# Reading an antibody interface on Peptidase M15A

Target, Peptidase M15A from Synergistales (possibly a single domain): MDDNDIRIAPHFSLREFQCPCCLTVRLQPELLSRLEALRGRWGPLRITSGYRCPRHNSEVGGVPRSRHMKGAAADVVVSRNRQELFCAVAREEGFESILPYRDRGFVHLAV

Starting antibody Fv: VH: QVQLQQSGAELARPGASVKLSCKATGYTFTDYLIQWVKQRPGQGMEWIGAISPDRGNTRYTQKFKGKATLTADKSSSTAFMQLRSLASEDSAVYYCARIRYIGDPPYFAYWGQGTTLTVSS VL: QAVVTQESALTTSPGETVTLTCRSSTGSEADLIFVNWVQEKPDHLFTGLIGGATNRAPGVPARFSGSLIGDKAALTITGAQTEDEAIYFCALDDYHIFVFGGGTKLTVL

Computed backbone of the complex, before any changes:
């Protein structure tokens, strides 16, 4: 039985990336590596969405080929006032996709 | 119509074990977690843990690790919670519940009627 | 584990606005954005009201709203009604491990 309460990087546990509807997880090493680098510059990151199973992705309105379903994306809580700076730091760390959602208080990061 | 039907009241002695059940109808049982919650008078509510019926994955609050064991039977669409080494503090009403996802974020949408457990010497 | 604190009891009157609060021992607003609010009425009748601190569940009356105020999550009932007399629990969602508060008994007189 997997609790996913397993530390997988200096600042992240696997549970932070699990799908909330089935407790399973997929996480690409590239995503984790970039998040650790970002965390080192920005400070603590709260992940609001990591891996999504196909069912959960559909329920939350995700696109059919969402990188969340591949363990290649994470949505990170960032207040609207800080998102511009956050995205600039994330860009320097090499994320392929950086999509701010100012009115919803998070930034989508994908590799 | 989603329903969570829980087993009837239990009376147990200290040191015993009990197995409570939660039968799900009105949806695909394997698609959603079943949550378990303990309520004692004056103590509020305590979240015990959750189980994925599809894979058998579980998660527990630290307090209930070793006290509670969650299982699920796909063929009967029934989740179970076994409580071991019963003591007076285990006397409570126990609920199963299911979270509903309508976009982000989720909420506690469906609740069983509760099972009262009395542990008496 | 975090400890979640709520008022033990509050009294209001029909038509009044009342705010219930929920505070985490960690004290961070970022920890509170995943708070859930649940209503318990007599005979163990539970209703999920709010998810994600602010998002009203379908079918929940508009007089219920969730917000974050400083280091607290808040449930506000604007224009309380007699049927709102209930116990209100908040639950902190720590990556799908939930920590409930002790509940606030709301009396509407």
């Amino acid at each position: 039985m997997d609790d996913n309460d397993i530390r997988i990087a200096p600042h992240f546990s696997l549970r932070e990336f699990q799908c909330p509807c089935c407790l399973t997880v997929r996480l690409q090493p590239e995503l984790l590596s970039r998040l650790e680098a970002l965390r080192g510059r920005w400070g603590p990151l709260r992940i609001t969405s990591g891996y999504r199973c196909p069912r959960h992705n559909s329920e939350v309105g995700g696109v059919p080929r969402s990188r969340h379903m591949k363990g290649a994306a994470a949505d990170v809580v960032v207040s609207r006032n800080r998102q511009e700076l956050f995205c600039a730091v994330a860009r320097e760390e090499g994320f392929e996709s950086i999509l701010p959602y100012r009115d919803r208080g998070f930034v989508h990061l994908a590799v | 119509q989603v329903q969570l039907q829980q087993s009837g009241a239990e009376l147990a002695r200290p040191g015993a074990s009990v197995k409570l059940s939660c039968k799900a109808t009105g949806y695909t049982f394997t698609d959603y977690l079943i949550q378990w919650v303990k309520q004692r008078p004056g103590q509020g509510m305590e979240w015990i843990g959750a189980i994925s019926p599809d894979r058998g994955n579980t998660r527990y609050t630290q307090k209930f690790k070793g006290k509670a064991t969650l299982t699920a039977d796909k063929s009967s669409s029934t989740a179970f919670m076994q409580l071991r080494s019963l003591a007076s503090e285990d006397s409570a009403v126990y609920y199963c519940a299911r979270i509903r996802y309508i976009g982000d974020p989720p909420y506690f949408a469906y609740w069983g009627q509760g099972t009262t457990l009395t542990v008496s010497s | 584990q975090a400890v979640v604190t709520q008022e033990s009891a509050l009294t209001t009157s029909p038509g009044e606005t009342v705010t219930l609060t929920c505070r985490s021992s960690t004290g961070s607003e970022a920890d509170l954005i995943f708070v859930n609010w649940v209503q318990e009425k007599p005979d163990h009748l539970f209703t999920g009201l709010i998810g994600g601190a602010t998002n009203r569940a379908p079918g929940v009356p508009a007089r219920f709203s969730g917000s974050l105020i400083g280091d607290k999550a808040a449930l506000t009932i604007t224009g309380a009604q007699t049927e709102d007399e209930a116990i209100y629990f908040c639950a902190l969602d720590d990556y799908h491990i939930f920590v409930f508060g002790g509940g606030t008994k709301l009396t509407v007189l």

The site spans two target loop segments, P20 to T24 and L45 to S49, together with helical residues R15, E16, R55 and E59 and strand residue V77. The heavy chain covers the first segment and the R55 helix, while the light chain reaches R15, the second segment and V77.

Antibody residues are prefixed H: or L: and numbered sequentially along each chain; unprefixed residues are the target's. Each trial is compared with the reference, the best design so far. All structures and binding effects here are calculated, and only experiment could confirm them.

## Trial 1

If H:G56Y + H:T58F + H:R59E + L:H96T is engineered into the starting antibody, the target is predicted to find it a much looser partner. In CDR-H2, H:R59 hydrogen-bonds to Q18 despite lying near the like-charged R15, while H:G56 and H:T58 make little or no contact. L:H96 rests against Q18 and P20. Glutamate might seem a better neighbour for R15, but the variant cannot be placed reliably and no single swap can be blamed.

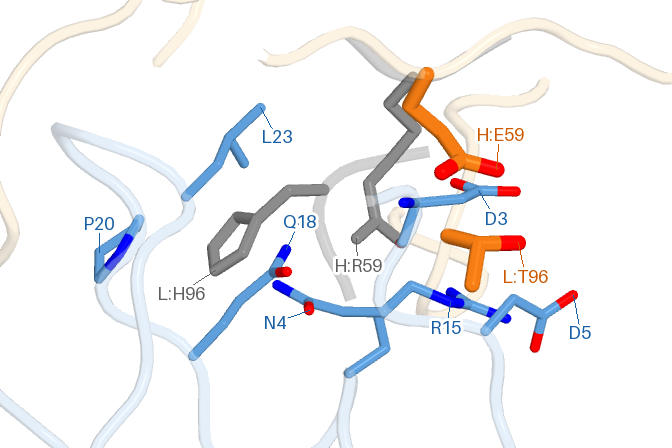
H:R59E and L:H96T laid onto the reference pose near R15, Q18 and P20, with old side chains gray, new ones orange and target residues blue. Only one of the repeated predictions is pictured each time, with dashes for its possible hydrogen bonds; the text goes by what most predictions agree on, which may be fewer bonds.

## Trial 2

Carrying H:Y101F + L:D94Y + L:Y95F, the binder is greatly impaired in predicted binding. H:Y101 in CDR-H3 hydrogen-bonds to the P20 backbone, and L:Y95 in CDR-L3 to the I47 backbone. Phenylalanine keeps each ring but drops its hydroxyl. L:D94 bonds to R15 through its main chain, and tyrosine there removes a charge complementary to that arginine. With no dependable pose, these effects cannot be separated.

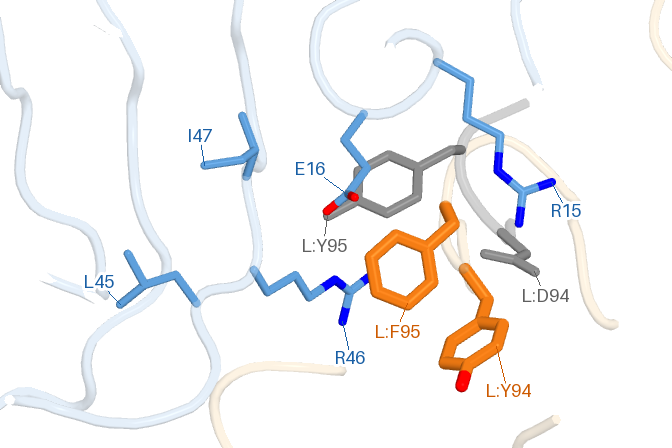
L:Y95F and L:D94Y beside R15, E16, R46 and I47.

## Trial 3

Next is H:S52R, and predicted binding worsens. This CDR-H2 serine sits against C22. The variant's pose is uncertain, but I suspect the space suits a small side chain and cannot take a long, charged one.

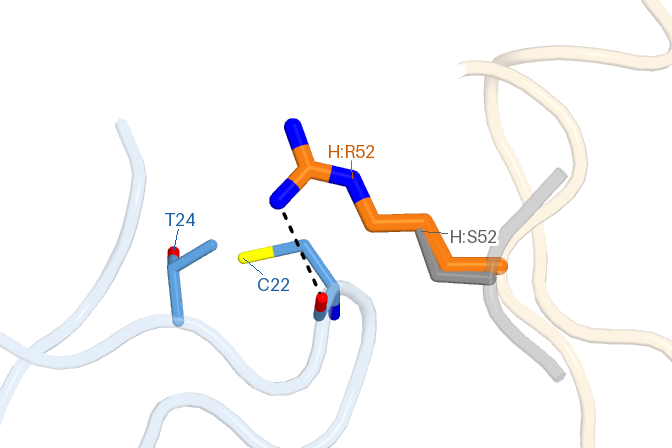
H:S52R beside C22 and T24.

## Trial 4

So, H:Y32M versus the reference: the variant is expected to bind more weakly. The CDR-H1 tyrosine lies against R55 and hydrogen-bonds to E59. Methionine offers neither a ring nor a hydrogen-bond donor, a plausible explanation, although its own contacts are unresolved.

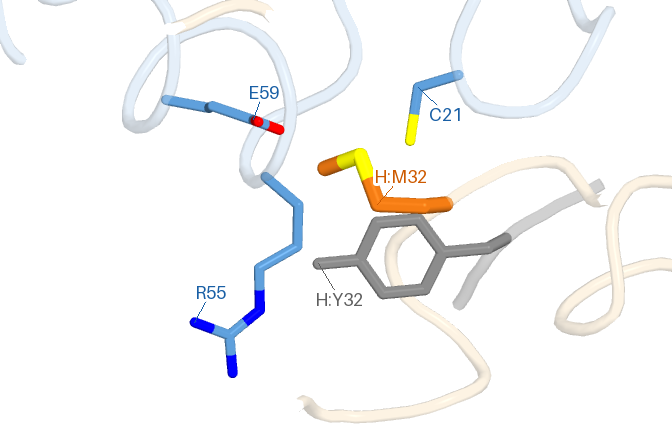
H:Y32M near C21, R55 and E59.

## Trial 5

Introduced into the reference, L:H96I produces a loss in computed binding. No trustworthy pose emerges. The flat, polar histidine presumably fits against Q18 and P20 better than a branched aliphatic side chain does.

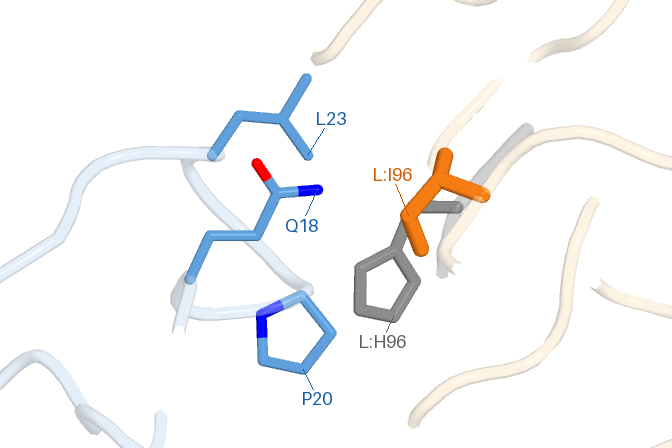
L:H96I near Q18, P20 and L23.

## Trial 6

The H:Y32F + H:Y101I + H:G103T variant is judged worse in modelled binding. It removes the H:Y32 hydroxyl facing E59 and the H:Y101 ring lying among P20, C21, H56 and E59. It also puts a branched residue where glycine just grazes V60. Any of these could matter, and the model settles on no clear arrangement.

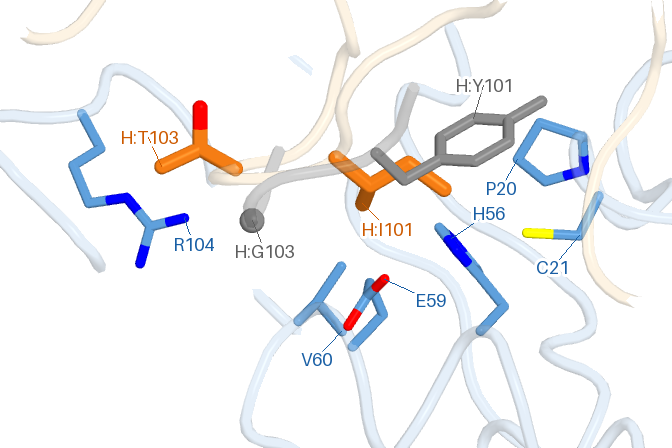
H:Y101I and H:G103T near P20, H56, E59 and V60.

## Trial 7

With H:P105F built in, the target is predicted to find the antibody a much tighter partner. Neither residue makes steady target contact, so the effect looks indirect: replacing proline may let CDR-H3 settle differently. Neighbouring H:D104 now touches and hydrogen-bonds to T48, and H:R59 reaches D3. Meanwhile H:Y101 loses its bond to the P20 backbone and L:F34 leaves V77. These shifts do not fully explain so large a gain. The variant becomes the reference.

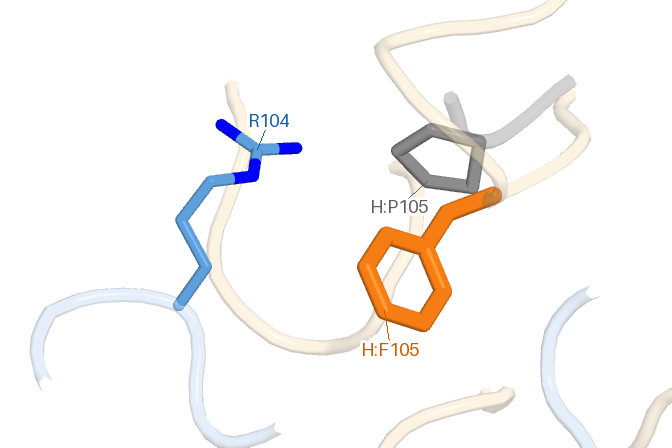
H:P105F with the target's R104.

## Trial 8

Carrying H:S52W + H:Y101L + H:D104Q + L:F34D, the binder is severely impaired in computed binding. Tryptophan may crowd C22, leucine removes the ring against P20 and H56, and glutamine cannot keep the salt bridge H:D104 makes with R52. Aspartate replaces the CDR-L1 ring lying against R46 and T48. All are suspects, since the complex cannot be modelled with confidence.

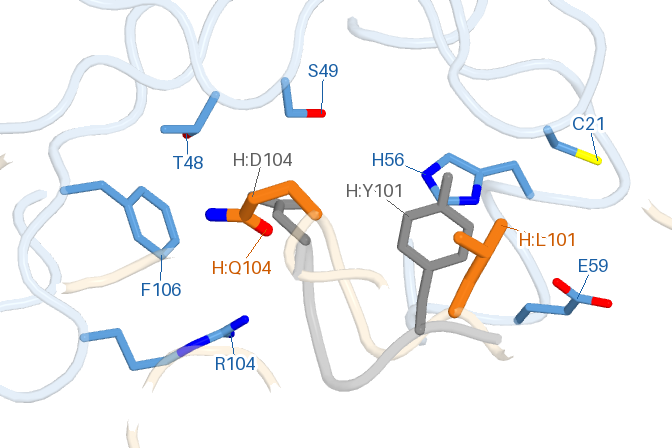
H:D104Q and H:Y101L near T48, S49, H56 and E59.

## Trial 9

For H:D31S + H:Y32H + H:R55T + H:Y101F, predicted binding improves. H:S31 gives up the aspartate's salt bridge to R55, but H:D54 forms one instead, and the H:T30 backbone also bonds to R55. H:T55 hydrogen-bonds to the C22 backbone, where the arginine had leaned on T24.

H:F101 keeps the P20 and H56 contacts, so its hydroxyl appears dispensable here. H:H32 only brushes the target, as the tyrosine did by this stage. The rearranged polar contacts may account for the gain, but no swap is isolated. All four go forward.

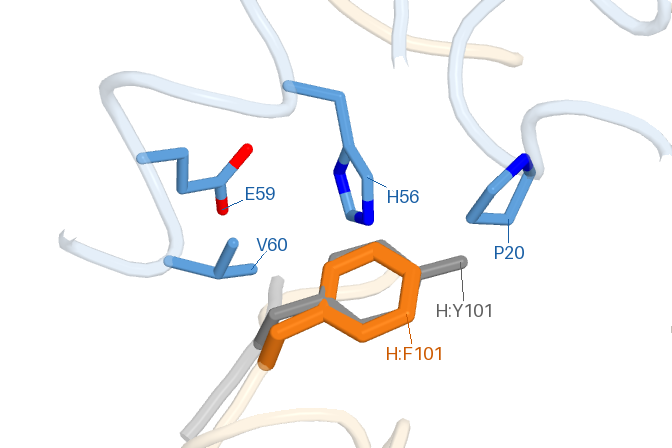
H:Y101F among P20, H56, E59 and V60.

## Trial 10

Set against the new reference, H:A50L + H:D54T + L:Y95R is expected to bind more weakly. H:L50 makes fuller contact with L23, but H:T54 loses the R55 salt bridge, and the H:T30 and H:T55 hydrogen bonds go too. L:R95 forfeits the tyrosine's bonds to E16, R46 and the I47 backbone while bringing positive charge close to R46. These polar costs probably outweigh the added hydrophobic contact.

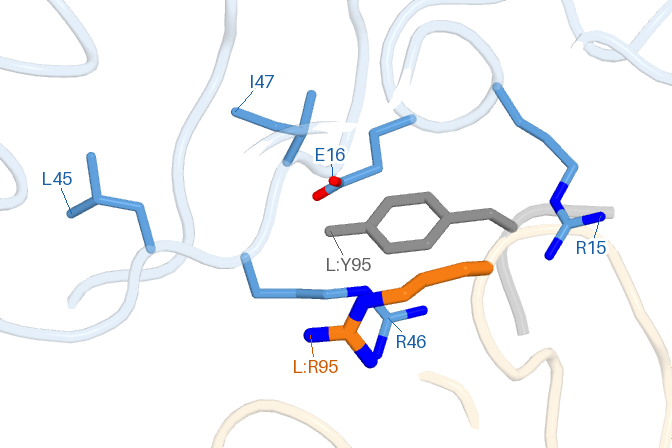
L:Y95R beside R15, E16, R46 and I47.

## Trial 11

Introducing H:F101R + H:G103F + L:I33L produces a gain in modelled binding. H:F103 now lies against the target's R104, and an aromatic face is a good chemical partner for arginine. H:R101 keeps P20 but leaves H56, while L:L33 preserves the V77 contact. Elsewhere, L:D94 gains a salt bridge with R15, the L:Y95 backbone bonds to Q18, and H:D104 loses its hydrogen bond to T48. The credit belongs to the set, which becomes the reference.

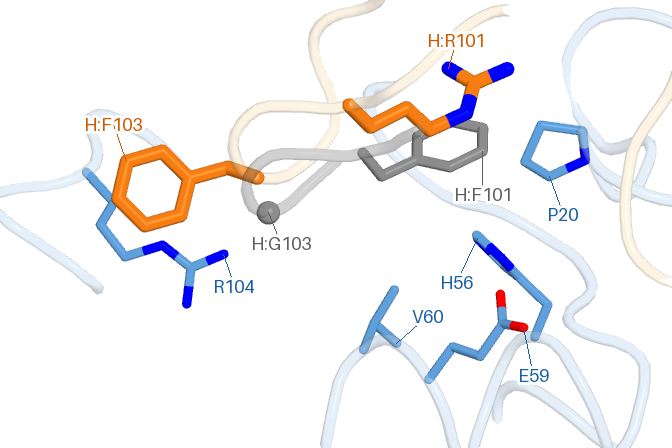
H:F101R and H:G103F near P20, H56 and R104.

## Trial 12

The H:L33A + L:F34L + L:Y95F variant comes out worse in predicted binding. Alanine largely withdraws from the C21 and L23 surface that leucine covers. L:L34 keeps R46 but trades T48 for V77. L:F95 still touches E16 and R46, yet loses the hydrogen bonds to them and to the I47 backbone. Thinner packing and the missing hydroxyl may both contribute.

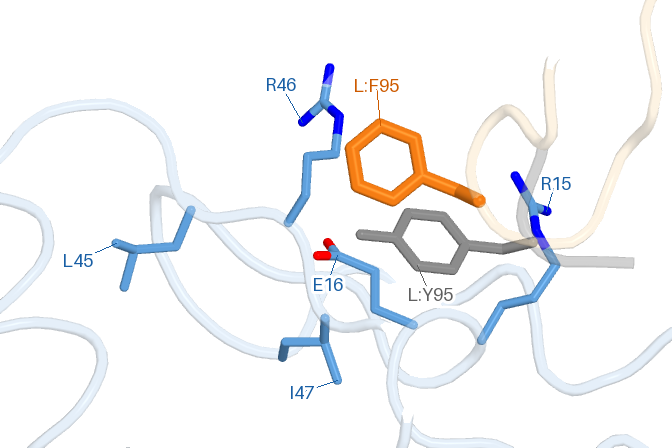
L:Y95F beside E16, R46 and I47.

## Trial 13

If H:S31Q + H:D104Y + L:D93Q + L:D94Y is engineered in, the target should, by calculation, find a far looser partner. H:S31 is peripheral, but the aspartates all touch the target: H:D104 at T48, and L:D93 and L:D94 through backbone bonds to R46 and R15. Tyrosine at H:104 would end the like-charge approach to D75, but at L:94 it removes the R15 salt bridge. Lost charge or added bulk could be responsible; no reliable pose distinguishes them.

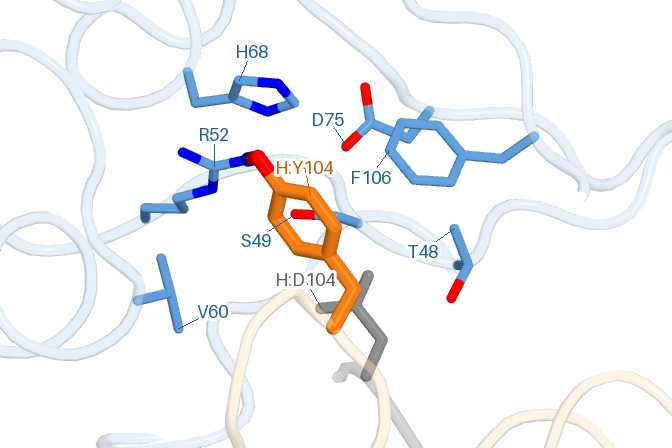
H:D104Y near T48, S49, R52 and D75.

## Trial 14

Carrying H:D54E + H:R101F + L:Y95F, the binder is heavily impaired in modelled binding. H:E54 keeps the R55 salt bridge, H:F101 adds H56 and V60 to its P20 contact, and H:D104 gains bonds to T48 and R52. The light chain, however, loses the tyrosine's hydrogen bonds, along with the L:D94 and L:I97 contacts to R15. Extra CDR-H3 contact apparently cannot offset a loosened CDR-L3.

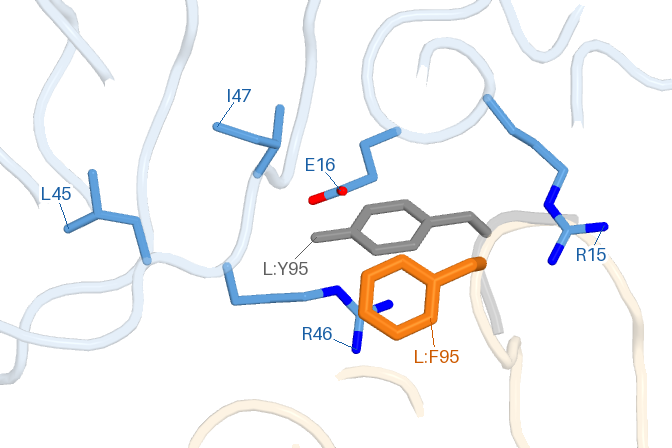
L:Y95F near R15, E16, R46 and I47.

## Trial 15

With H:D54E + H:R101F + H:D104T, computed binding worsens. The first two swaps make the same contacts as in trial 14. H:T104 removes the negative charge near D75 and touches S49 and V60 instead of T48, while L:D94 again loses its R15 salt bridge. The smaller setback is consistent with the value of keeping L:Y95, though H:104 also differs between the two variants.

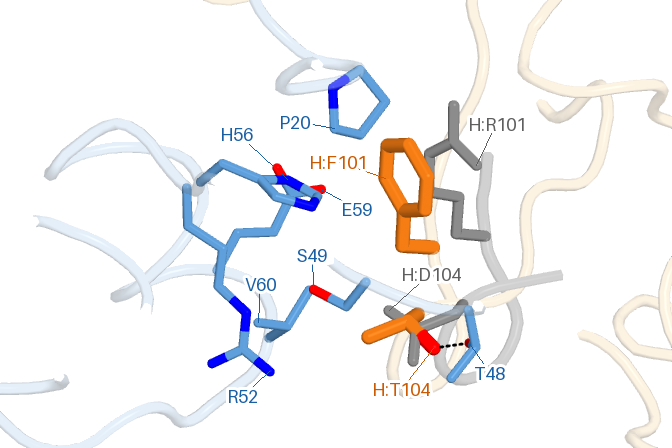
H:D104T and H:R101F near P20, S49, H56 and V60.

## Trial 16

So, H:S52T + H:R59Y + L:Y95I versus the reference: the variant is predicted to bind far more weakly. Threonine adds a branch beside C22, and tyrosine replaces an arginine bonded to Q18 and the L23 backbone. Isoleucine removes both ring and hydroxyl from L:95. The pose is too uncertain to apportion the loss, and the reference stands.

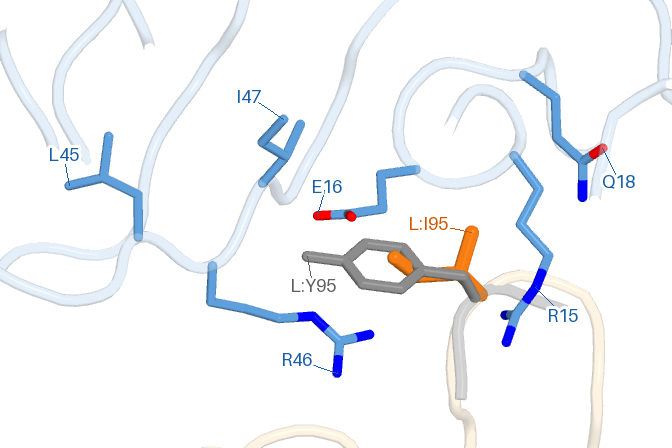
L:Y95I laid onto the reference pose near R15, E16, R46 and I47.

## What the target wants

The best design is the trial 11 variant, carrying H:D31S + H:Y32H + H:R55T + H:Y101R + H:G103F + H:P105F + L:I33L. Its interface is confidently modelled, and its predicted binding is far better than the start's.

Final sequence: VH: QVQLQQSGAELARPGASVKLSCKATGYTFTSHLIQWVKQRPGQGMEWIGAISPDTGNTRYTQKFKGKATLTADKSSSTAFMQLRSLASEDSAVYYCARIRRIFDFPYFAYWGQGTTLTVSS VL: QAVVTQESALTTSPGETVTLTCRSSTGSEADLLFVNWVQEKPDHLFTGLIGGATNRAPGVPARFSGSLIGDKAALTITGAQTEDEAIYFCALDDYHIFVFGGGTKLTVL

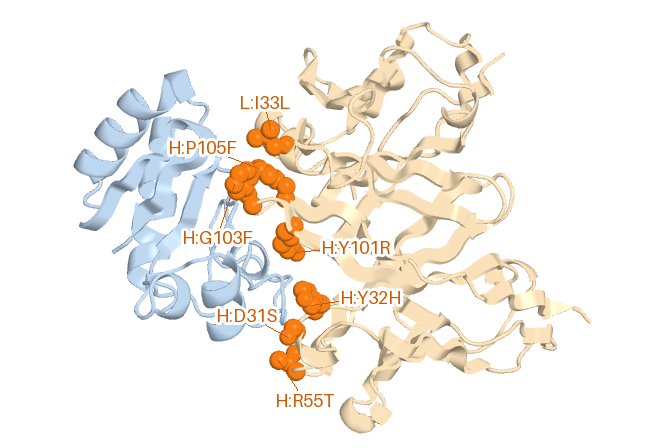
The whole final complex, with the target pale blue, the binder pale orange and side chains that differ from the start as orange spheres.

The predictions favor tyrosine at L:95, its ring lying among R15, E16, R46 and I47 and its hydroxyl available for hydrogen bonding. Every variant replacing it loses ground, though always alongside other swaps. They also favor acidic partners for the target's arginines: L:D94 for R15, L:D31 for R46 and H:D54 for R55.

Along P20 to T24, the preferred arrangement is a small H:S52, hydrophobic H:L33 and flat, polar L:H96, with H:T55, H:N57 and H:R59 bonding to the target's backbone. In CDR-H3, phenylalanine at H:105 is the only gain traced to a single swap, and it probably acts through loop shape. H:F103 against R104 and H:R101 against P20 have support only as part of a set, with L:L33 covering V77.

The models argue against bulk at H:52, aliphatic replacements for L:H96 or the ring at H:32, and stripping CDR-L3 of its hydroxyl or acidic groups. Even the apparent charge clashes of H:R59 and H:D104 are best treated cautiously, since no variant replacing either improves predicted binding.